Interviewer: The target is a transglycosylase SLT domain-containing protein from Streptomyces: MRRRIRAVFIEAPDRAVAIADCQSFLDPPHILPNINGTRNWGLFQISDARLKELGGTPGKALDPEWNIHAAKRLWSRDRDFGDWPHCDRAFRGSPSPSPSP

The starting antibody Fv, numbered sequentially along each chain, is: VH: DVQLQESGPSLVKPSQTLSLTCSVTGDVDEDFLSSWIRKFPGNRLEYMGYVLGDGYTYYNPSLKSRISITRDTSKNQYYLDLNSVTTEDTATYYCANNFFDYWGQGTLVTVSA VL: DIVLTQSPATLSVTPGNSVSLSCRASQSVYIYLHWYQQKSHESPRLLIKFASILESGIPSRFSGSGSGTDFTLSINSVETEDFGMYFCQQVYRSPTTFGGGTKLEIK

Co-folded model of the target and the binder:
Amino acid sequence: MRRRIRAVFIEAPDRAVAIADCQSFLDPPHILPNINGTRNWGLFQISDARLKELGGTPGKALDPEWNIHAAKRLWSRDRDFGDWPHCDRAFRGSPSPSPSP
Amino acid sequence: DVQLQESGPSLVKPSQTLSLTCSVTGDVDEDFLSSWIRKFPGNRLEYMGYVLGDGYTYYNPSLKSRISITRDTSKNQYYLDLNSVTTEDTATYYCANNFFDYWGQGTLVTVSA
Amino acid sequence: DIVLTQSPATLSVTPGNSVSLSCRASQSVYIYLHWYQQKSHESPRLLIKFASILESGIPSRFSGSGSGTDFTLSINSVETEDFGMYFCQQVYRSPTTFGGGTKLEIK
């Protein structure tokens, strides 16, 4: 799994692997429920809202290739990991992968 | 609201396949996720896996390759197959939705010669 | 897998008294912990979601607290209908796992 993520995130391969590991433990079928009744899906924990924006489905989000490329599209907008604030902050010392309101 | 109901045989012989059906009624959308959970004698609960509306499956690694979860969306039915059962697979089997706020009544399956 | 350890295994209480049930996780699950009640011959019933949020239709005498590794279910003024099994579940890491349960019984 690490190699597949690195191949897509050539600009920040180690950080992308660390984000995915923090978000899902590198586990493609991982689904995290949110307090507001929404869900986060797969390796990078793509939210229901982001799935709709990207034209995805829950099943696509649990496919590793689709999820990694979806995460790359989100990353590319600001060229940072701002869509994953808790795990991005954890790369600097405090892991807390909670859903963002 | 959603209602779930498990059905299938109550007795299965060792080495056979345990096959159960979860029938779902009520307001079910296309993104409905059906989960299977079992409760062993002694009150230990084990999550078995799920199937999504599009056919994507997850299986607990503890069940290795013995488990298969499938669905028929035209009937709103979800199926559990557990292969090569032993007496250790004796449990009450439940189906539930994604958020575990709706559960079936449970069905006891005994594995015995 | 994340192991959830519930204590005590059995808790005897006189109706009208208050109790607290413990659930400890082998690693942090943050707030991703749910509580269930299961009476004899019934399916599990969701009581508390996300450590502290009361499920719709559950009496307000039930409350949950904690985060990380230590969680508590509290029942203020236990009623006769509250006797049964109580389970915690973590939904933070796959596979989702359950605690071994606490049996709440009449003293």

Designer: Every structure and effect on binding here is a prediction, presumably a reasonable guess, and none is measured.

Interviewer: The first step is heavy-chain Asn98Asp with light-chain Tyr30Leu. Asn98 grazes target Arg39, and Tyr30 brushes target Ser96 and Pro97. What happens?

Designer: Predicted binding is improved, and this becomes the working design. Asp98 rests against Arg39 and forms a salt bridge, while Leu30 has no lasting contact. The charge pairing is the likely benefit, though the mutations come together.

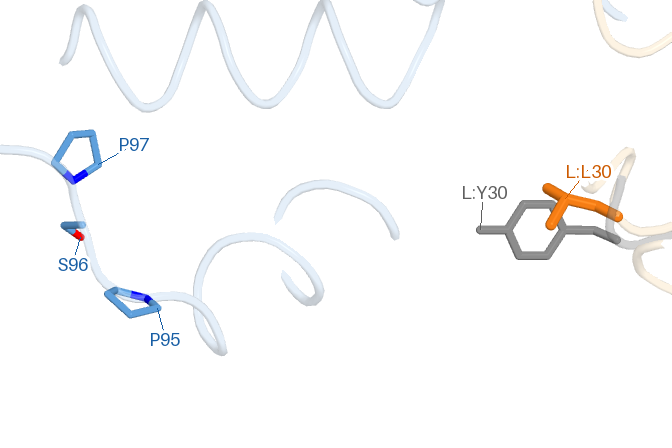
Light-chain Tyr30Leu near target Pro95, Ser96 and Pro97, with the old side chain gray, the new orange and the target blue. These views use one predicted model apiece and draw its polar contacts as dashes; the text counts only contacts that most of the models share.

Interviewer: What about heavy-chain Leu52Ile with light-chain Tyr92Trp? Leu52 lies against target Trp41 and Pro58; Tyr92 meets target Phe25, and its backbone hydrogen-bonds to target His30.

Designer: Predicted affinity is lower, so both are dropped. Those contacts all survive, and Trp92 even adds target Leu32, so the contacts don't explain the decline.

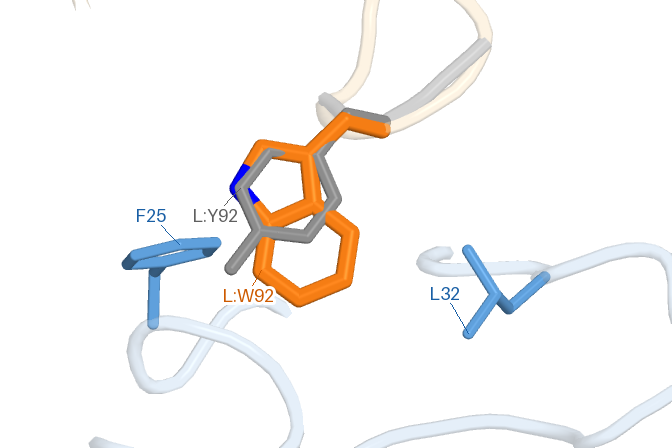
Light-chain Tyr92Trp beside target Phe25 and Leu32.

Interviewer: Next is heavy-chain Phe99Gln with light-chain Val91Ile. Phe99, in CDR-H3, covers target Pro33, Gly37 and Arg39, and Val91 also touches Pro33.

Designer: Predicted binding is essentially unchanged, and neither is kept. Gln99 only skims Gly37, while Ile91 holds Pro33. The aromatic ring seems dispensable, unless the larger isoleucine compensates.

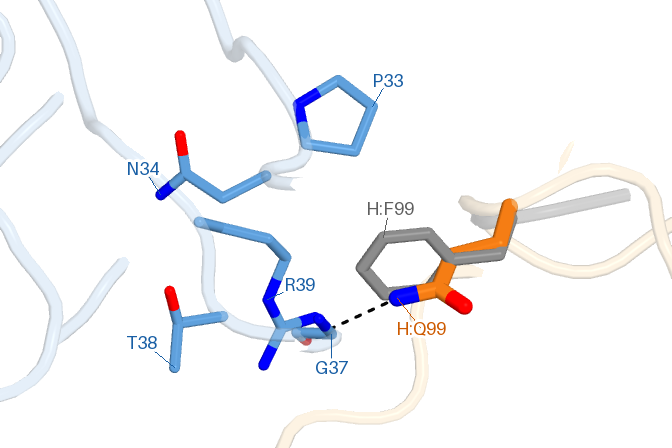
Heavy-chain Phe99Gln near target Pro33, Gly37 and Arg39.

Interviewer: And heavy-chain Phe99Asp with light-chain Ser94Asn? That replaces the same ring, plus a CDR-L3 serine that hardly reaches target Asp27, Pro29 and His30.

Designer: The pair outperforms the working design in silico and is carried forward. Asp99 joins Asp98 in salt-bridging target Arg39, and Asn94 hydrogen-bonds to Asp27 and the Pro29 backbone. These polar gains apparently outweigh losing the ring's packing and the light-chain contacts from Val91 to target Pro33 and from Tyr92 to His30.

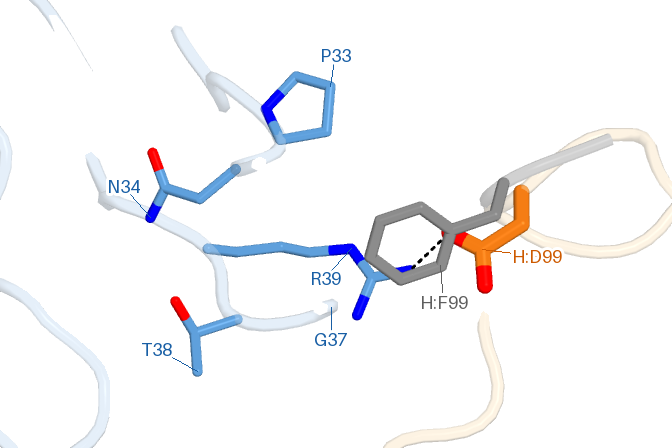
Heavy-chain Phe99Asp near target Pro33, Gly37 and Arg39.

Interviewer: How does light-chain Ile31Phe/Tyr32Val fare? In CDR-L1, Ile31 brushes target Ile35, and Tyr32 leans on target Leu32.

Designer: Predicted affinity is far lower, and the pair is discarded. No reliable pose emerges. Valine may be too short to reach Leu32, or phenylalanine may crowd the interface.

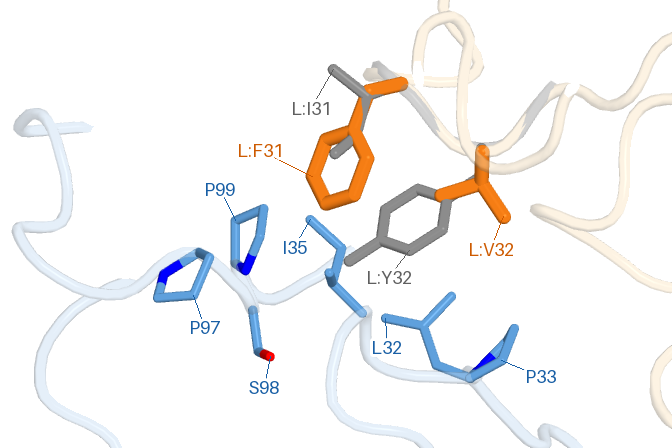
Light-chain Ile31Phe/Tyr32Val laid onto the earlier pose, near target Leu32, Pro33 and Ile35.

Interviewer: What of light-chain Phe50Tyr? This CDR-L2 ring lies along target Pro33, Asn34 and Ile35.

Designer: The predicted effect is strongly negative, so phenylalanine stays. Tyr50 retains only Pro33. A hydroxyl needs room and a hydrogen-bond partner, and this largely nonpolar patch may offer neither.

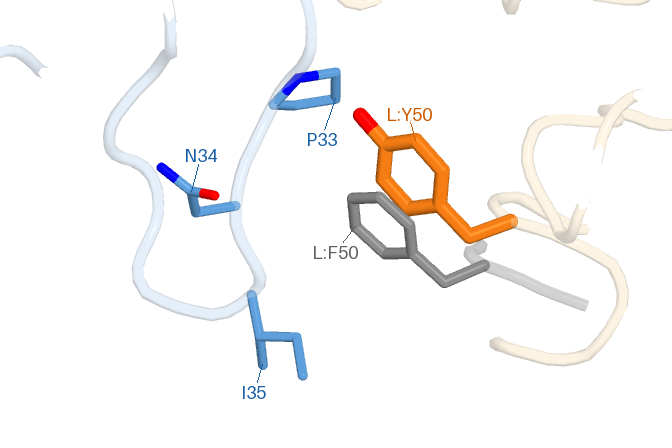
Light-chain Phe50Tyr beside target Pro33, Asn34 and Ile35.

Interviewer: Light-chain Leu30Tyr restores the starting residue, where leucine has no stable contact. Does it matter?

Designer: Predicted binding is about the same, and Leu30 remains. Tyr30 settles against target Pro97 and Ser98, but this probably flexible tail seems to offer little. That also points to heavy-chain Asn98Asp as the useful part of the first step.

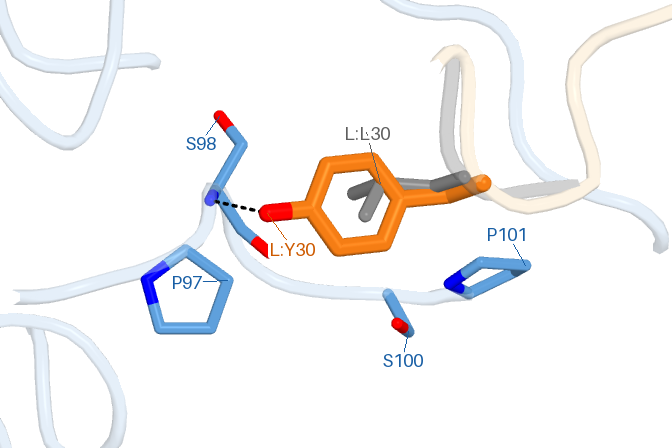
Light-chain Leu30Tyr near target Pro97 and Ser98.

Interviewer: Then comes light-chain Tyr32Leu/Arg93Met. Tyr32 sits on target Leu32, and Arg93 on target Phe25.

Designer: Predicted binding is sharply reduced, and neither is adopted. The complex is too uncertain to read contacts from. Both variants lacking Tyr32 fare badly, suggesting its ring matters, but each carries another mutation.

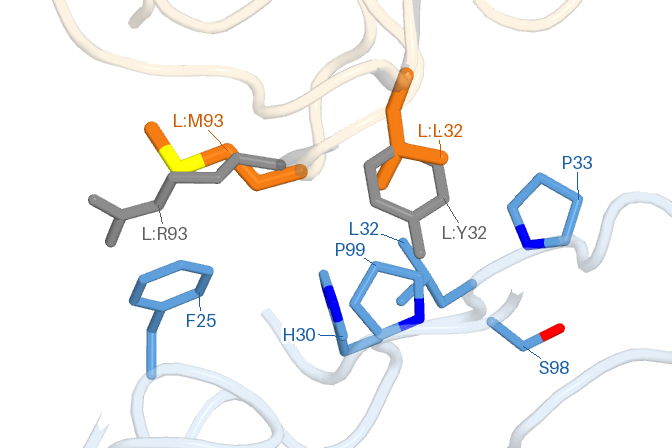
Light-chain Tyr32Leu/Arg93Met laid onto the earlier pose, near target Phe25 and Leu32.

Interviewer: What about heavy-chain Tyr50His with light-chain Asn94Leu? Both old residues hydrogen-bond to the backbone of target Pro29. Tyr50 also touches target Ile31 and Leu62, and Asn94 bonds to target Asp27.

Designer: This underperforms badly in silico and is set aside, with no trustworthy pose. Leucine's side chain cannot hydrogen-bond, and histidine has less reach than tyrosine, so either could be responsible.

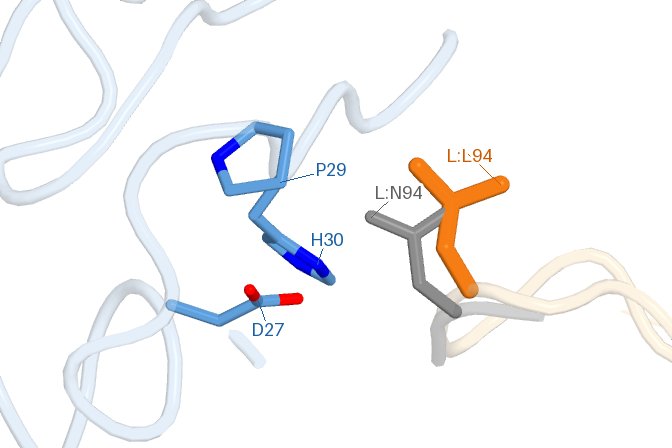
Light-chain Asn94Leu laid onto the earlier pose, near target Asp27, Pro29 and His30.

Interviewer: And light-chain Asn94Met alone, replacing that same partner of target Asp27 and Pro29?

Designer: Predicted affinity is much lower, so Asn94 stays. Met94 only grazes target Asp27, Pro29 and His30, the pose shifts, and heavy-chain Tyr56 leaves target Gly59. The amide's hydrogen bonds probably help position the antibody on this loop.

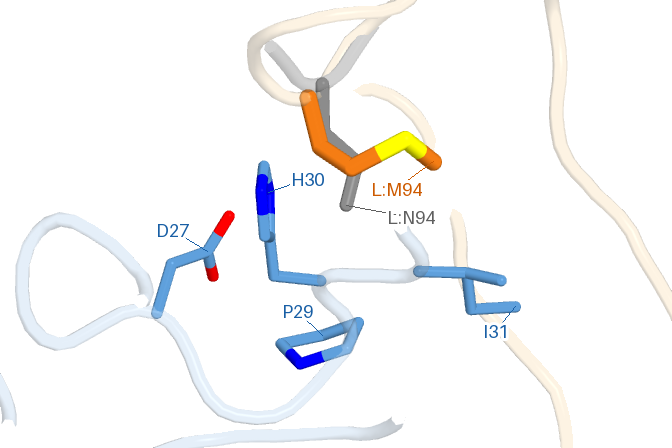
Light-chain Asn94Met near target Asp27, Pro29 and His30.

Interviewer: Next is heavy-chain Val28Ser with light-chain Tyr92Ile. Val28 has no regular contact, while Tyr92 rests on target Phe25.

Designer: The predicted effect is negative, and both are dropped. Ser28 likewise stays clear of the target. Ile92 gains a backbone hydrogen bond to target His30 but loses Phe25, and that loss is the likelier cause.

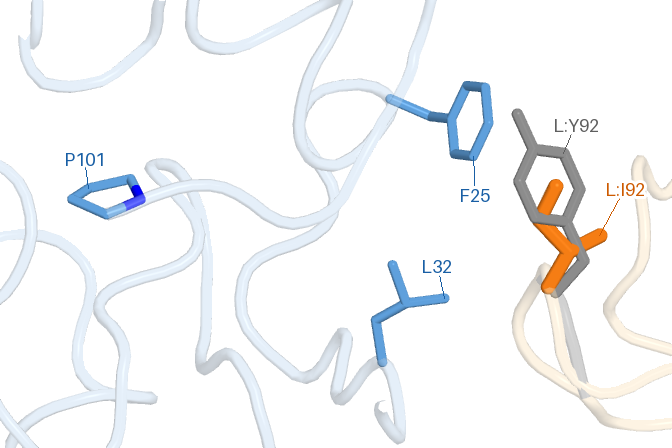
Light-chain Tyr92Ile beside target Phe25 and Leu32.

Interviewer: How about heavy-chain Asp98Thr with light-chain Tyr92Asn? The old residues provide a salt bridge to target Arg39 and packing against target Phe25, respectively.

Designer: Predicted binding is roughly unchanged, so the working design stands. Thr98 still touches Arg39, and Asn92 trades Phe25 for a backbone bond to target His30. Heavy-chain Asp31 now salt-bridges Arg39 and meets target Trp41, while heavy-chain Tyr56 bonds to the backbone of target Leu62. Those gains may offset the losses.

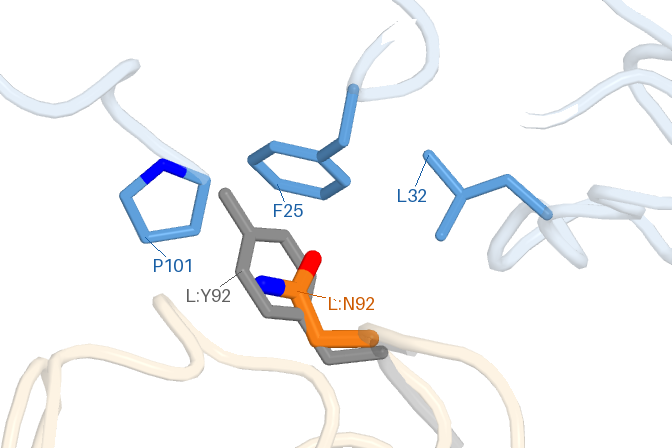
Light-chain Tyr92Asn beside target Phe25 and Leu32.

Interviewer: What follows from heavy-chain Leu52Gln with light-chain Val91Leu? Leu52 contacts target Trp41 and Pro58; Val91 skims target Ile31, Leu32 and Pro33.

Designer: Predicted binding is greatly reduced, and the pair is rejected. With no dependable pose, I can only suggest that polar glutamine suits the hydrophobic patch poorly, or that Leu91 lacks room.

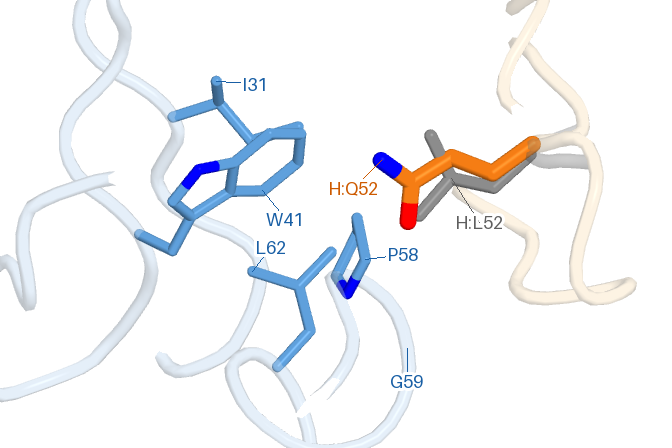
Heavy-chain Leu52Gln laid onto the earlier pose, near target Trp41 and Pro58.

Interviewer: And light-chain Asn94Leu by itself, at the site bonding to target Asp27 and Pro29?

Designer: It underperforms by a wide margin in silico and isn't kept. The antibody cannot be placed reliably even with heavy-chain Tyr50 intact. As with methionine, a nonpolar side chain apparently cannot replace the amide's hydrogen bonds.

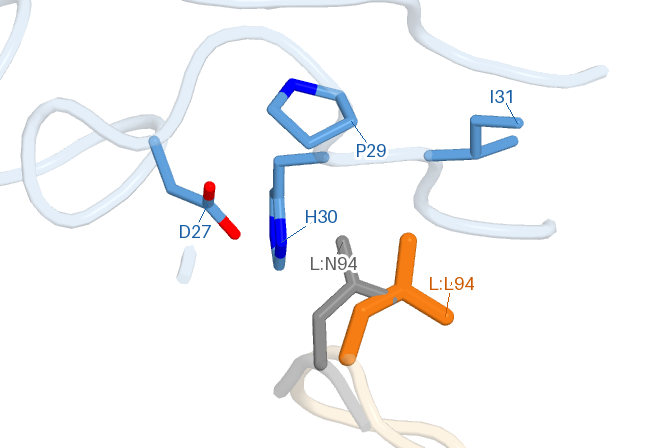
Light-chain Asn94Leu laid onto the earlier pose, near target Asp27, Pro29, His30 and Ile31.

Interviewer: What does heavy-chain Asp54Val do? This CDR-H2 aspartate hydrogen-bonds to the backbone of target Gly59.

Designer: The predicted effect is about neutral, and valine isn't adopted. It makes no persistent contact. Heavy-chain Leu52 gains target Leu62 and light-chain Tyr92 regains target His30, while heavy-chain Tyr56 and light-chain Asn94 lose their hold on target Pro29. The Gly59 bond looks expendable.

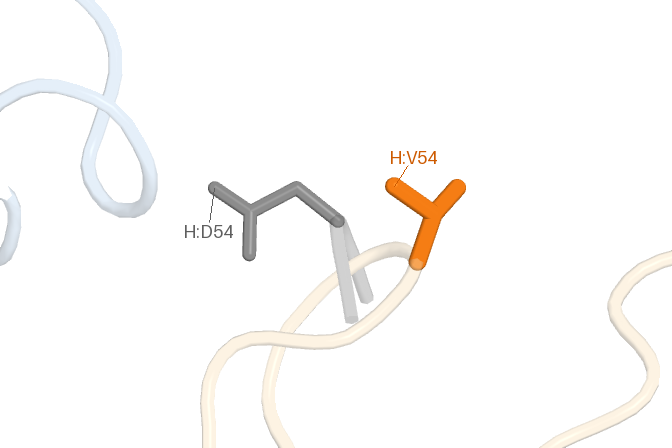
Heavy-chain Asp54Val, with the old binder laid onto the new pose and no target residue close enough to draw.

Interviewer: Then there is heavy-chain Tyr56Ser with light-chain Ile31Asp. Tyr56 spans target Pro29, Gly59 and Leu62, and Ile31 just reaches target Ile35.

Designer: Predicted affinity is about level, and neither is retained. Ser56 merely brushes Gly59 and Leu62, and Asp31 has no stable partner. Heavy-chain Asp54 and light-chain Asn94 lose their bonds to the target backbone, while light-chain Tyr92 recovers its bond to target His30. The contacts don't explain why this costs so little.

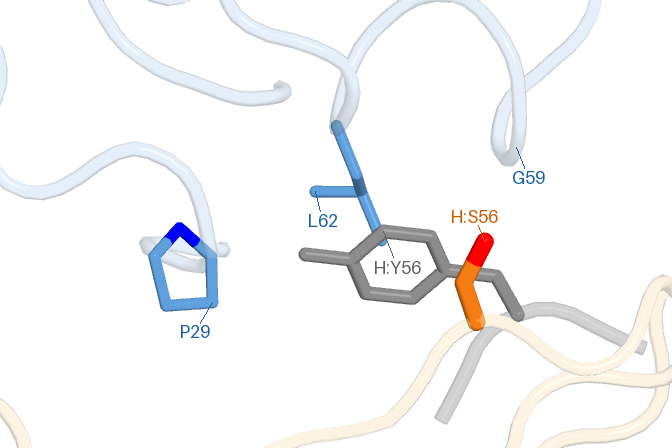
Heavy-chain Tyr56Ser near target Pro29, Gly59 and Leu62.

Interviewer: What about light-chain Tyr92Ser, replacing the ring against target Phe25?

Designer: Predicted binding is reduced, so tyrosine stays. Ser92 scarcely reaches target Phe25 and His30, and heavy-chain Tyr56 loses target Gly59. Packing against Phe25 probably helps, and gains elsewhere may have masked its loss in the asparagine variant.

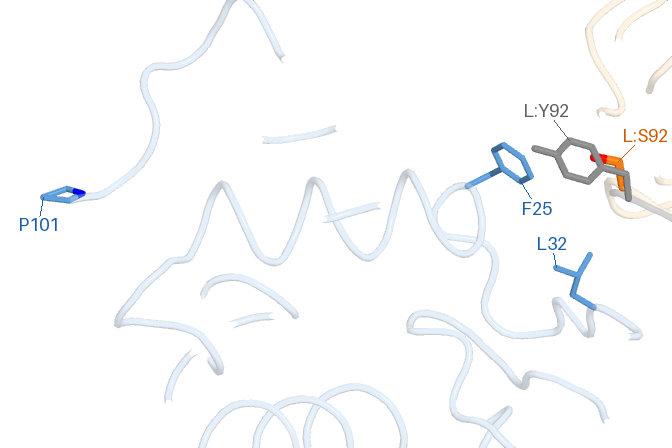
Light-chain Tyr92Ser beside target Phe25 and Leu32.

Interviewer: And heavy-chain Asp54Ser, at the position bonding to the backbone of target Gly59?

Designer: Predicted affinity is higher, and serine enters the working design. It only grazes Gly59. Heavy-chain Tyr56 exchanges Gly59 for a hydrogen bond to the backbone of target Leu62, and heavy-chain Leu52 loses target Trp41. Valine also removes the charge without benefit, so perhaps a small polar residue lets the loop settle more comfortably.

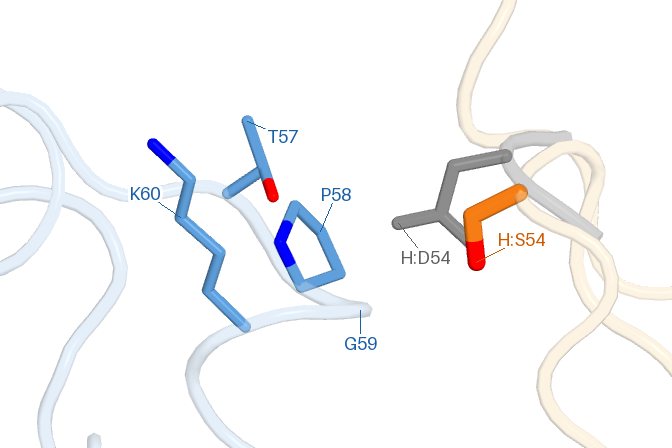
Heavy-chain Asp54Ser near target Pro58, Gly59 and Lys60.

Interviewer: Which design comes out best overall?

Designer: The one with heavy-chain Asp54Ser/Asn98Asp/Phe99Asp and light-chain Tyr30Leu/Ser94Asn. It far outperforms the start in silico, with a confidently predicted interface. Its sequence is: VH: DVQLQESGPSLVKPSQTLSLTCSVTGDVDEDFLSSWIRKFPGNRLEYMGYVLGSGYTYYNPSLKSRISITRDTSKNQYYLDLNSVTTEDTATYYCANDDFDYWGQGTLVTVSA VL: DIVLTQSPATLSVTPGNSVSLSCRASQSVLIYLHWYQQKSHESPRLLIKFASILESGIPSRFSGSGSGTDFTLSINSVETEDFGMYFCQQVYRNPTTFGGGTKLEIK

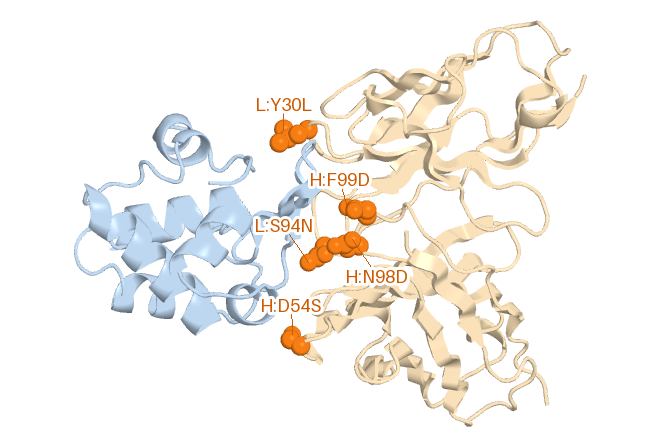
The final complex, with the target pale blue, the binder pale orange and side chains that differ from the start as orange spheres.

Interviewer: So what does this target want from a binder?

Designer: The predictions favor acidic side chains near target Arg39, supplied here by heavy-chain Asp98 and Asp99, and a hydrogen-bonding amide at light-chain 94 for target Asp27 and Pro29. At heavy-chain 54, they prefer serine to aspartate or valine.

They also favor aromatic packing, with light-chain Phe50 along target Pro33 to Ile35 and light-chain Tyr92 against target Phe25. Light-chain Tyr32 on target Leu32, heavy-chain Tyr50 by target Pro29 and heavy-chain Leu52 on target Pro58 look worth keeping too, though that evidence comes from paired mutations.

They argue most clearly against nonpolar replacements for light-chain Asn94 and an added hydroxyl on light-chain Phe50, and less strongly against shrinking light-chain Tyr92 to serine. Reaching for the target's proline- and serine-rich tail brings no predicted benefit.